# A minibinder against the acetolactate synthase small subunit

The binder covered a strand of the acetolactate synthase small subunit, the loop following it and one face of a neighboring helix. All structures and binding outcomes here were computed from models of the two proteins together, and none was measured.

Target: MKKYIISILVQNNFGVLARVSNLFARRCYNIHSLTVSPTNDPTVSKITVVVMGDDQIAERVLKQVSKLEETIEVMQMEEDEALCKELVLVKILTPSSETCSQVSKIVEDFHAKMLRVATDYMTVELTDVPSKVESFVEELNQFQIKDMCCTGVTALESK

Starting binder: GDDFDVDADYIKLLSVTDDEMTLAAFSRDEDGNLRIVIYYLRRNADGAFDVYDREERIIPVVNQ

Predicted structure:
Amino acid sequence: MKKYIISILVQNNFGVLARVSNLFARRCYNIHSLTVSPTNDPTVSKITVVVMGDDQIAERVLKQVSKLEETIEVMQMEEDEALCKELVLVKILTPSSETCSQVSKIVEDFHAKMLRVATDYMTVELTDVPSKVESFVEELNQFQIKDMCCTGVTALESK
Amino acid sequence: GDDFDVDADYIKLLSVTDDEMTLAAFSRDEDGNLRIVIYYLRRNADGAFDVYDREERIIPVVNQ
């Protein structure tokens, strides 16, 4: 099972996100993440979908999205041929000075940012490629995570 | 109480012990200058960290 990055350029008509979502729901695709935002043209939005599956599933997604009236363009991107980024925010309980030092060390090692420090928690941020964000969260899982929020993958084709 | 990041873009932990903590907070002011605040914190009787001293430095931007 692999991750497939699918970029979908759509007219930003009323209800377009609902139509895209309904398409995925009807086929029971395993969606790892979905991000959407307008482009520099506010009438056009880009949807970045990461779907888990195989080549057959990815081909099926491309075909079905292409048939939507609002679809301008759809393409599959390889992670190593695209600029991929993800942002994660993590709130971590820090009940001791040792935990504070350990979290701080991880933040430094990943070139992440510490955004908030309180008596018993820290909030940290990493913006990086998806694999580094995953590793960062894996490292932080040794602590008690109170809350976590991730944007999902955004991507541009580099070539 | 113990919220130090109201004006900070990011924070660096300089030191920590069971009773004291020192943080560097980095931000930009309205003119775009780099604002660095060093917070010196100590645990109070309730176990929460309180700021007992701070140092501020403004580093002007070089460009326009």

The target strand ran from K113 to A118 and led into T119, while the helix presented S97, C100 and S104. The binder had 64 residues, so higher numbers always refer to the target. Each variant was made from, and compared with, the best design so far, called the reference.

## The first strand and its approach

The first variant, K12->N/L13->N, changed binder K12, which grazed target E108, and L13, which lay against helix residues C100 and S104. For binding to the target, the pair was predicted to be severely detrimental. No reliable complex emerged. Losing a nonpolar contact with the helix was a plausible cause, though the mutations were not separated.

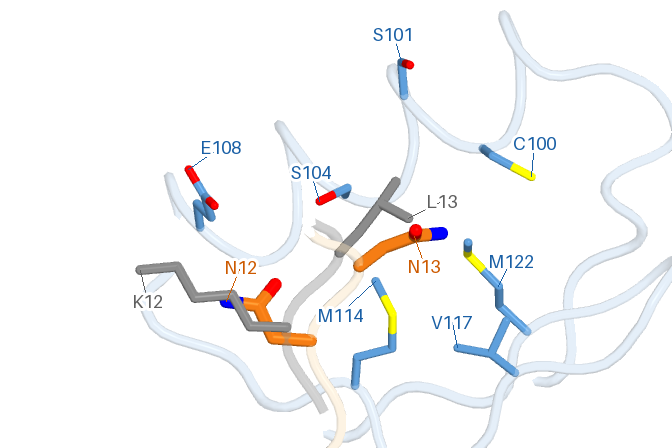
K12->N/L13->N near target C100, S104 and E108, with old side chains gray, new ones orange and target residues blue. In every panel, a dashed line is a polar contact in that particular model; only those that persist from model to model count as bonds in the text.

D7->M replaced a loop aspartate that had no stable contact with the target. Predicted binding after the mutation was stronger, and this variant became the reference. M7 rested on R116, while D5 stopped packing there and V16 and M21 lost contacts with C100 and V117, respectively. Methionine probably suited the nonpolar stem of the arginine.

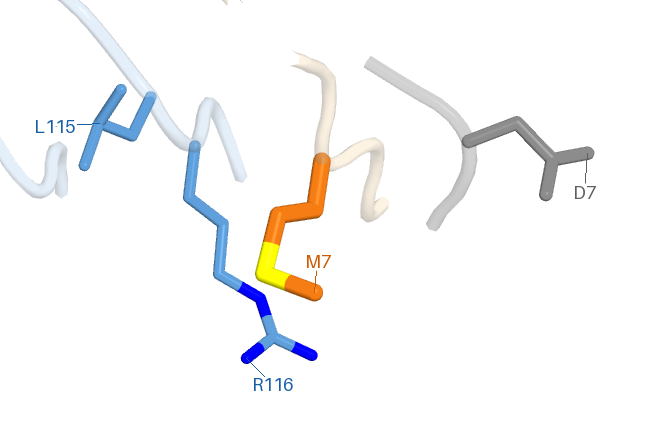
D7->M beside target L115 and R116.

In I11->E/G47->S, the original I11 hydrogen-bonded backbone to backbone with M114 and packed along M114 through V117, while G47 only brushed T119. With both in place, the binder appeared in the model to fall far short of the reference. Its position on the target became uncertain. Putting a charge into the close packing around I11 was the likelier problem.

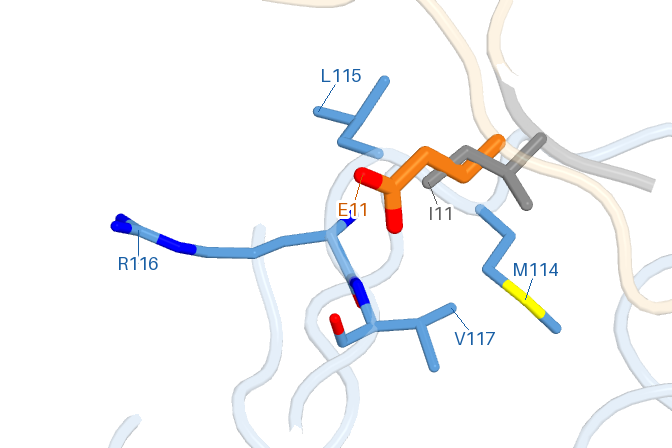
I11->E against target M114 through V117.

Y10->Q/M21->L altered two strand residues, Y10 resting on K113 and M21 on C100. Computed binding strength seemed level with the reference. Q10 skimmed A112 through M114, and L21 skimmed V117. L13 gained packing on M114 and M122, and D18 a hydrogen bond to S97, while F49 lost its bond to T119. These shifts may have canceled out.

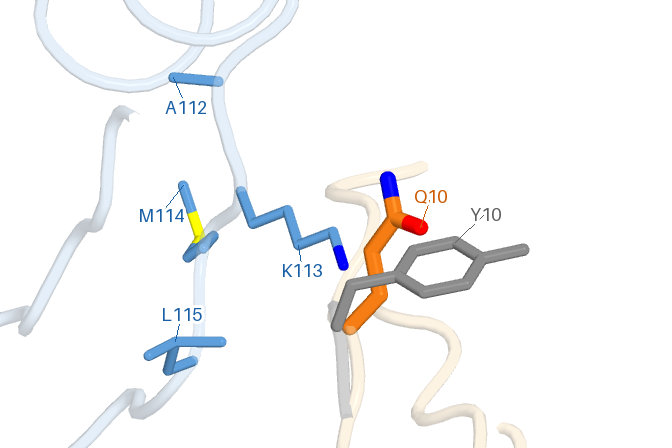
Y10->Q beside target A112, K113 and M114.

## The helix face and the N-terminal loop

D3->N/V16->R changed D3, in slight contact with T119, and V16, which sat on S97. Of the reference and this variant, the better predicted binder was the reference. N3 packed on T119 and R16 on both S97 and C100. D5 and M21 recovered their earlier packing, but F4 left V117. The mostly added contacts did not explain the decline.

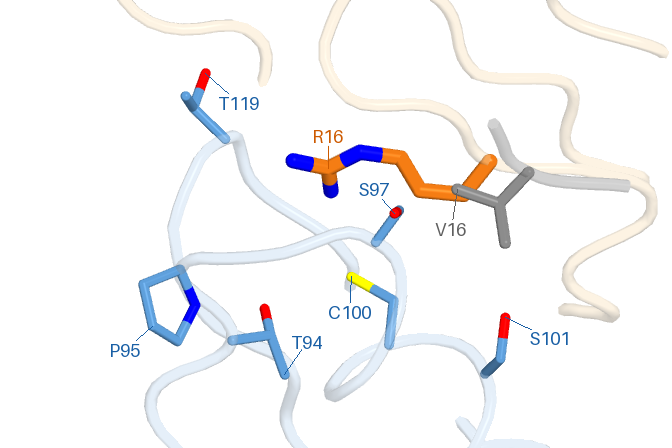
V16->R near target S97, C100 and S101.

V6->W/D18->H replaced V6, whose backbone paired with that of V117, and D18, which lightly touched S97. The predicted bottom line was much poorer binding. The model could not place the binder with confidence. Tryptophan may have been too bulky where the backbones met, although the histidine could have contributed.

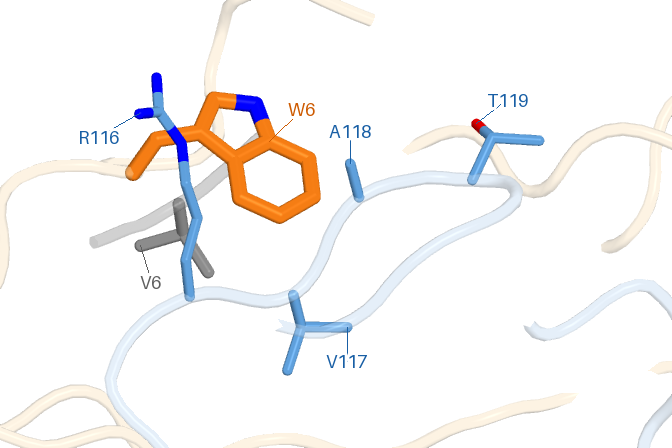
V6->W near target R116 through T119.

Y10->A/L13->Q removed the tyrosine on K113 and the leucine on C100 and S104. For target binding, the combination was modeled as highly detrimental. No dependable binding arrangement was found. As in the earlier L13->N variant, a polar amide had replaced the leucine, suggesting that this patch of helix needed a nonpolar partner.

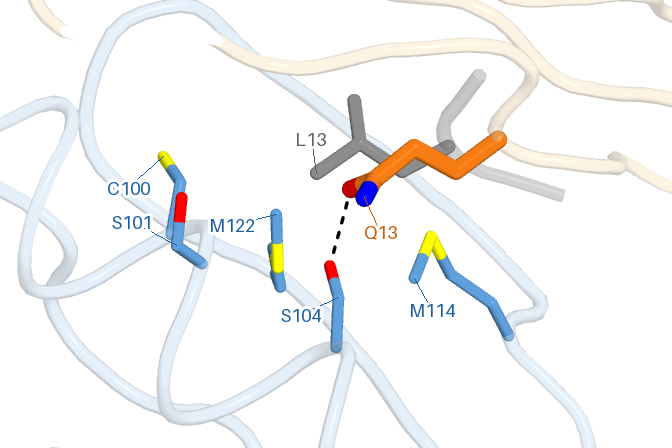
L13->Q facing target C100, S104 and M114.

## Along the target strand to T119

Y10->R/A48->I again changed the tyrosine on K113, together with an alanine at the fringe of T119. Binding afterward was predicted to be stronger, and both mutations entered the reference. R10 only grazed M114, and I48 stayed marginal to T119. F4 gained packing on A118 and T119 and a hydrogen bond to T119, while F49 lost its own. The benefit may have been indirect, and neither mutation could be credited alone.

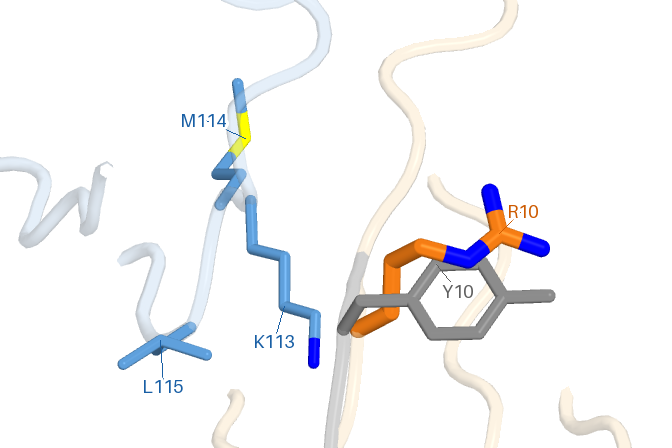
Y10->R beside target K113, M114 and L115.

M7->D/I11->L restored the aspartate in place of the methionine on R116 and swapped the isoleucine lying along M114 through V117 for its isomer. So mutated, the binder was expected to underperform the reference. L11 kept the isoleucine's packing and backbone bond, but D7 made no lasting contact. F4 lost its hold on T119, while V16, D18 and M21 gained contacts. Giving up M7 probably accounted for some of the loss.

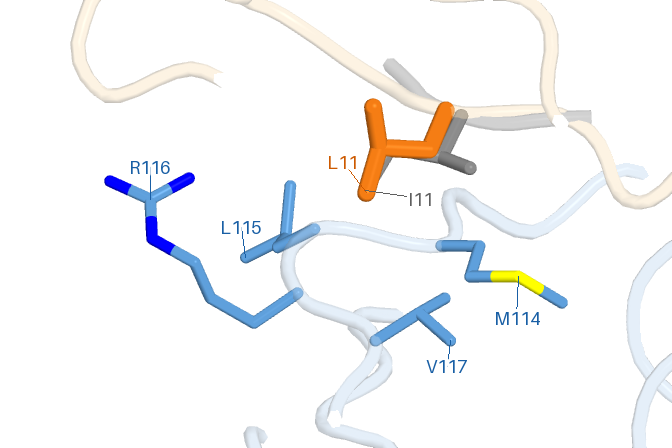
I11->L along target M114 through V117.

F4->L/L41->A changed F4, which packed on V117 through T119 and hydrogen-bonded to T119, and L41, a third-strand residue without steady target contact. Modeled binding strength seemed higher than for the reference, which this variant replaced. L4 touched the same residues only lightly, and A41 stayed clear of the target. V16 shifted from S101 to C100, D18 replaced T17 and R43 in bonding to S97, and M21 met V117. A small reseating of the binder may have outweighed the lost aromatic contact.

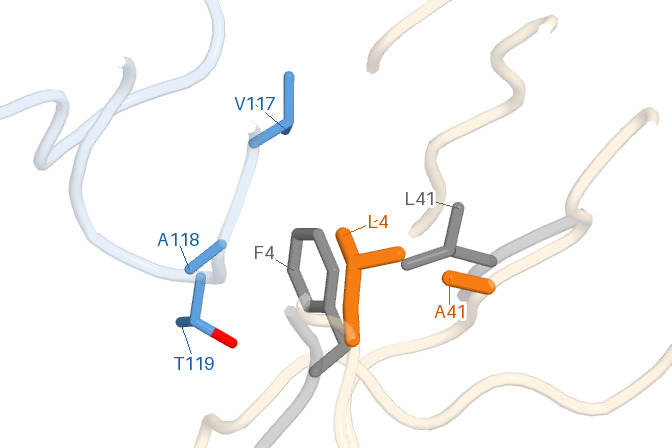
F4->L/L41->A, with target V117, A118 and T119.

L4->V/A8->Y shortened that lightly engaged leucine and enlarged A8, whose backbone was bonded to that of L115. Between the reference and this variant, the prediction favored the reference by a wide margin. The variant had no credible placement on the target. A tyrosine ring may have obstructed the backbone pairing, though the valine's part was unknown.

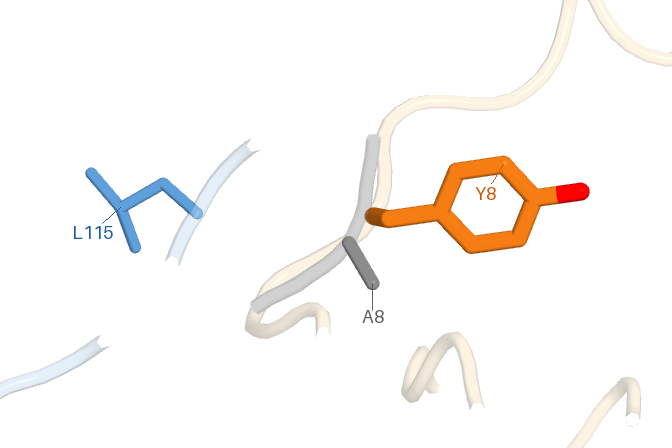
A8->Y next to target L115.

I11->Y/F49->D replaced the isoleucine on M114 through V117 and the phenylalanine that packed on T119 and bonded to it through the backbone. The computed bottom line was far poorer binding. No trustworthy complex formed. Tyrosine could have crowded a site that fitted isoleucine and leucine, or losing the F49 ring could have mattered.

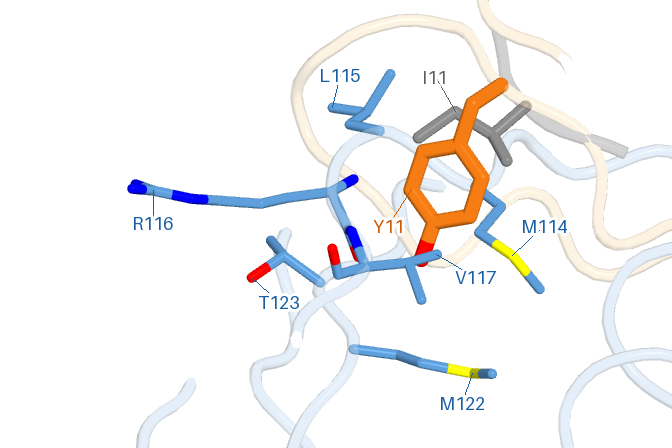
I11->Y near target M114 through V117 and M122.

## The rim of the interface

D18->E/I48->D lengthened the aspartate hydrogen-bonded to S97 and put a charge in place of I48, which brushed T119. For binding, these mutations were predicted to be detrimental. E18 kept a bond to S97 and also reached its backbone, while D48 remained peripheral. The contacts offered no clear reason for the loss.

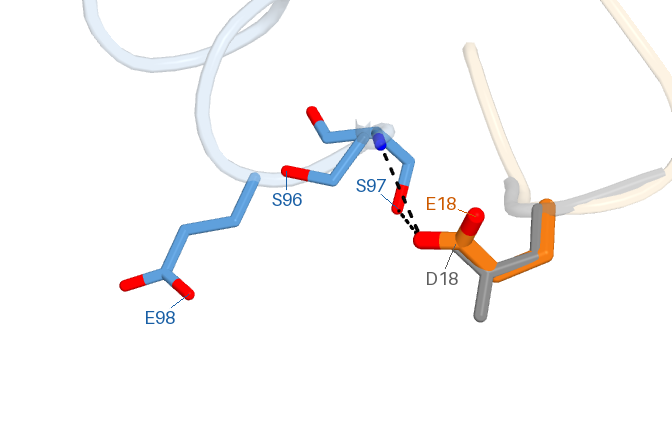
D18->E near target S96, S97 and E98.

V6->Y/R43->Q changed the valine paired with the V117 backbone and an arginine that skimmed P95 and T119. Predicted binding after these mutations was much weaker. The binder's placement was again unresolved. The resemblance to the V6->W variant pointed toward the large ring at position 6.

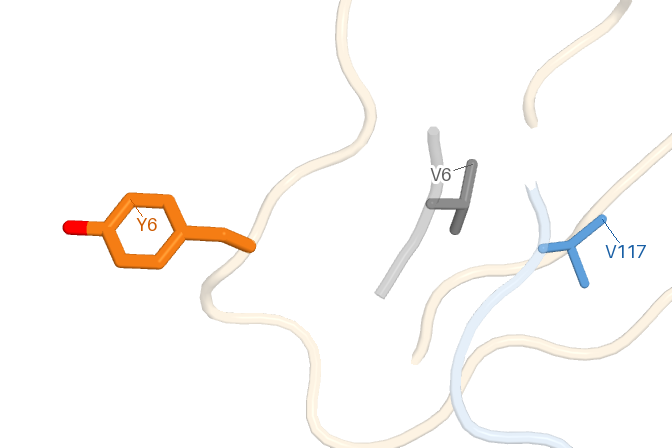
V6->Y beside target V117.

R10->I/R43->S removed two lightly engaged arginines, R10 near M114 and R43 near P95 and T119. With this pair in place, the modeled binder appeared to trail the reference. I10 packed on K113, while S43 had no consistent target contact. Losing the reach of R43 may have mattered, but the mutations were not tested separately.

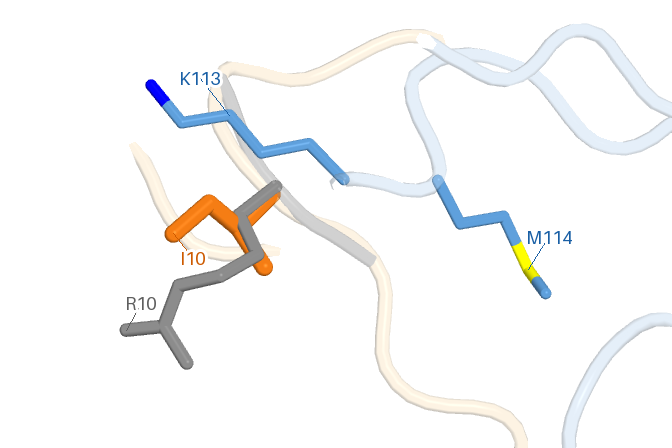
R10->I beside target K113 and M114.

## Around V117 and the ends of the strand

L23->Y replaced a second-strand leucine that packed on V117. Predicted binding strength for the variant seemed far lower than for the reference. Y23 made no sustained contact with the target. The larger, more polar ring probably could not occupy the leucine's place against the valine.

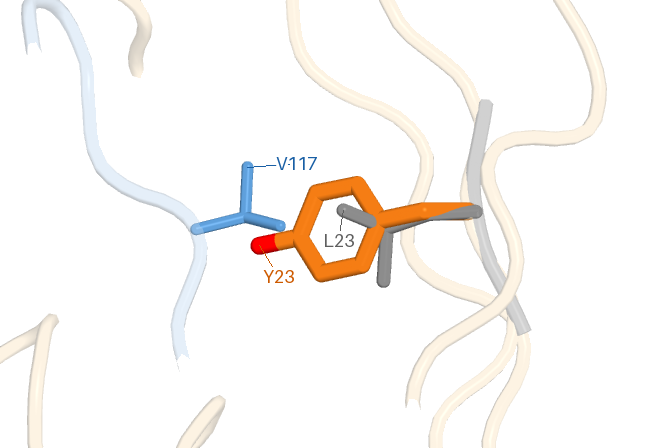
L23->Y near target V117.

R10->E reversed the charge of the arginine grazing M114. Of the reference and the variant, neither was clearly the better predicted binder, so the reference stayed. E10 packed on K113 without a salt bridge. Positive charge at this position therefore seemed dispensable.

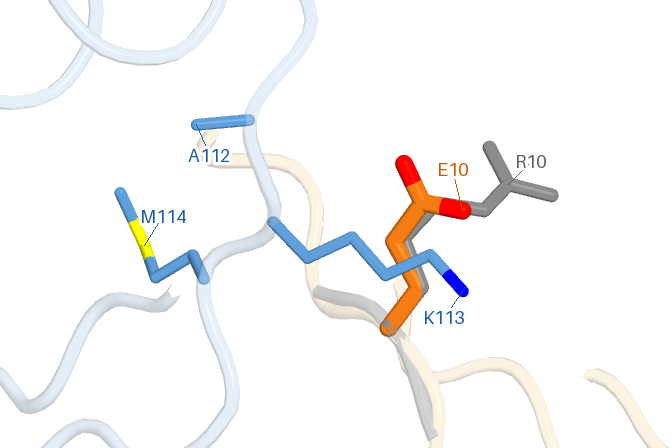
R10->E beside target A112, K113 and M114.

F49->D, this time alone, replaced the phenylalanine that packed on and hydrogen-bonded to T119. The bottom line was that predicted binding was essentially unaffected, and the mutation was not kept. D49 retained the backbone bond without the packing, and binder R43 gained a salt bridge with D120, perhaps compensating. This implicated the tyrosine in the earlier I11->Y/F49->D result.

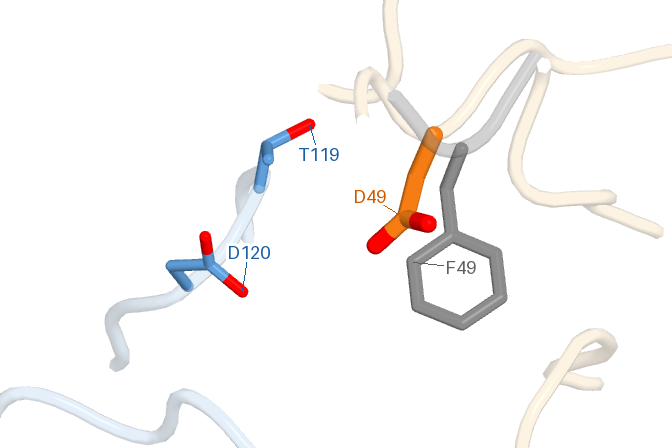
F49->D near target T119 and D120.

V6->F placed a ring at the valine whose backbone paired with V117. For binding to the target, it was computed to be strongly detrimental. The backbone bond survived, so the contacts alone did not explain the drop. Together with the tryptophan and tyrosine variants, the result suggested that position 6 accommodated aromatic bulk poorly.

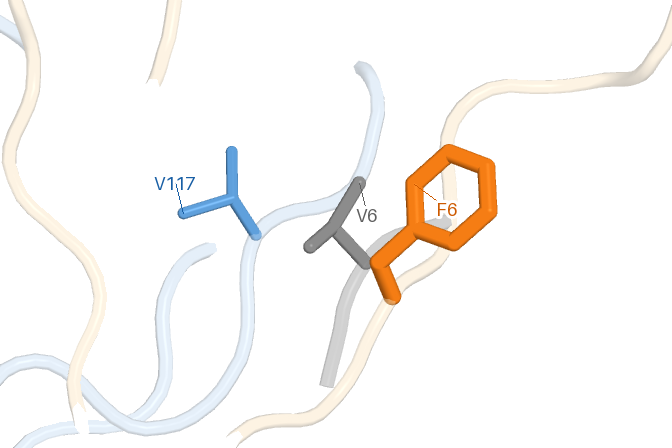
V6->F against target V117.

## The complete interface

The best design carried F4->L/D7->M/Y10->R/L41->A/A48->I. It was predicted to bind far better than the starting binder, with a confidently modeled interface.

Final binder: GDDLDVMADRIKLLSVTDDEMTLAAFSRDEDGNLRIVIYYARRNADGIFDVYDREERIIPVVNQ

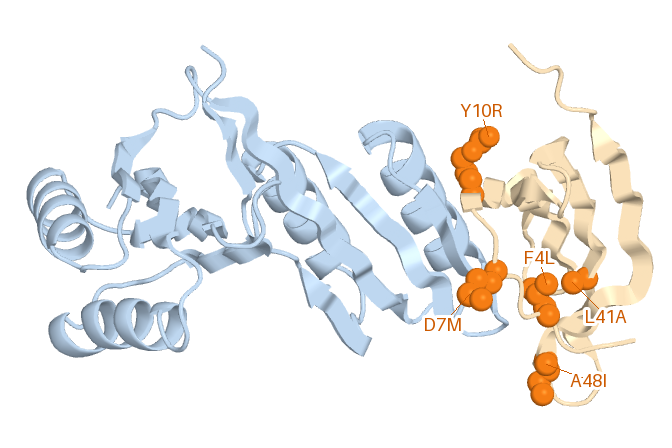
The whole final complex, with the target pale blue, the binder pale orange and side chains that differ from the start as orange spheres.

The predictions favored a binder that paired its backbone with the target strand, joining V6 to V117, A8 to L115 and I11 to M114. Compact side chains suited positions 6 and 8, and an aliphatic one suited position 11. Around this pairing, the favored design placed nonpolar M21 and L23 on V117, L13 on C100 and S104, and V16 on S97 and C100. Methionine at position 7 covered R116, which also formed a salt bridge with D5, and D18 hydrogen-bonded to S97. Positions 10 and 49 were more forgiving, each accepting an acidic residue.

The clearest things to avoid, by these predictions, were aromatic rings at position 6 and tyrosine at 23. Variants carrying tyrosine at 8 or 11, glutamate at 11 or polar amides at 13 also fared very poorly, although each of those mutations came with a second one.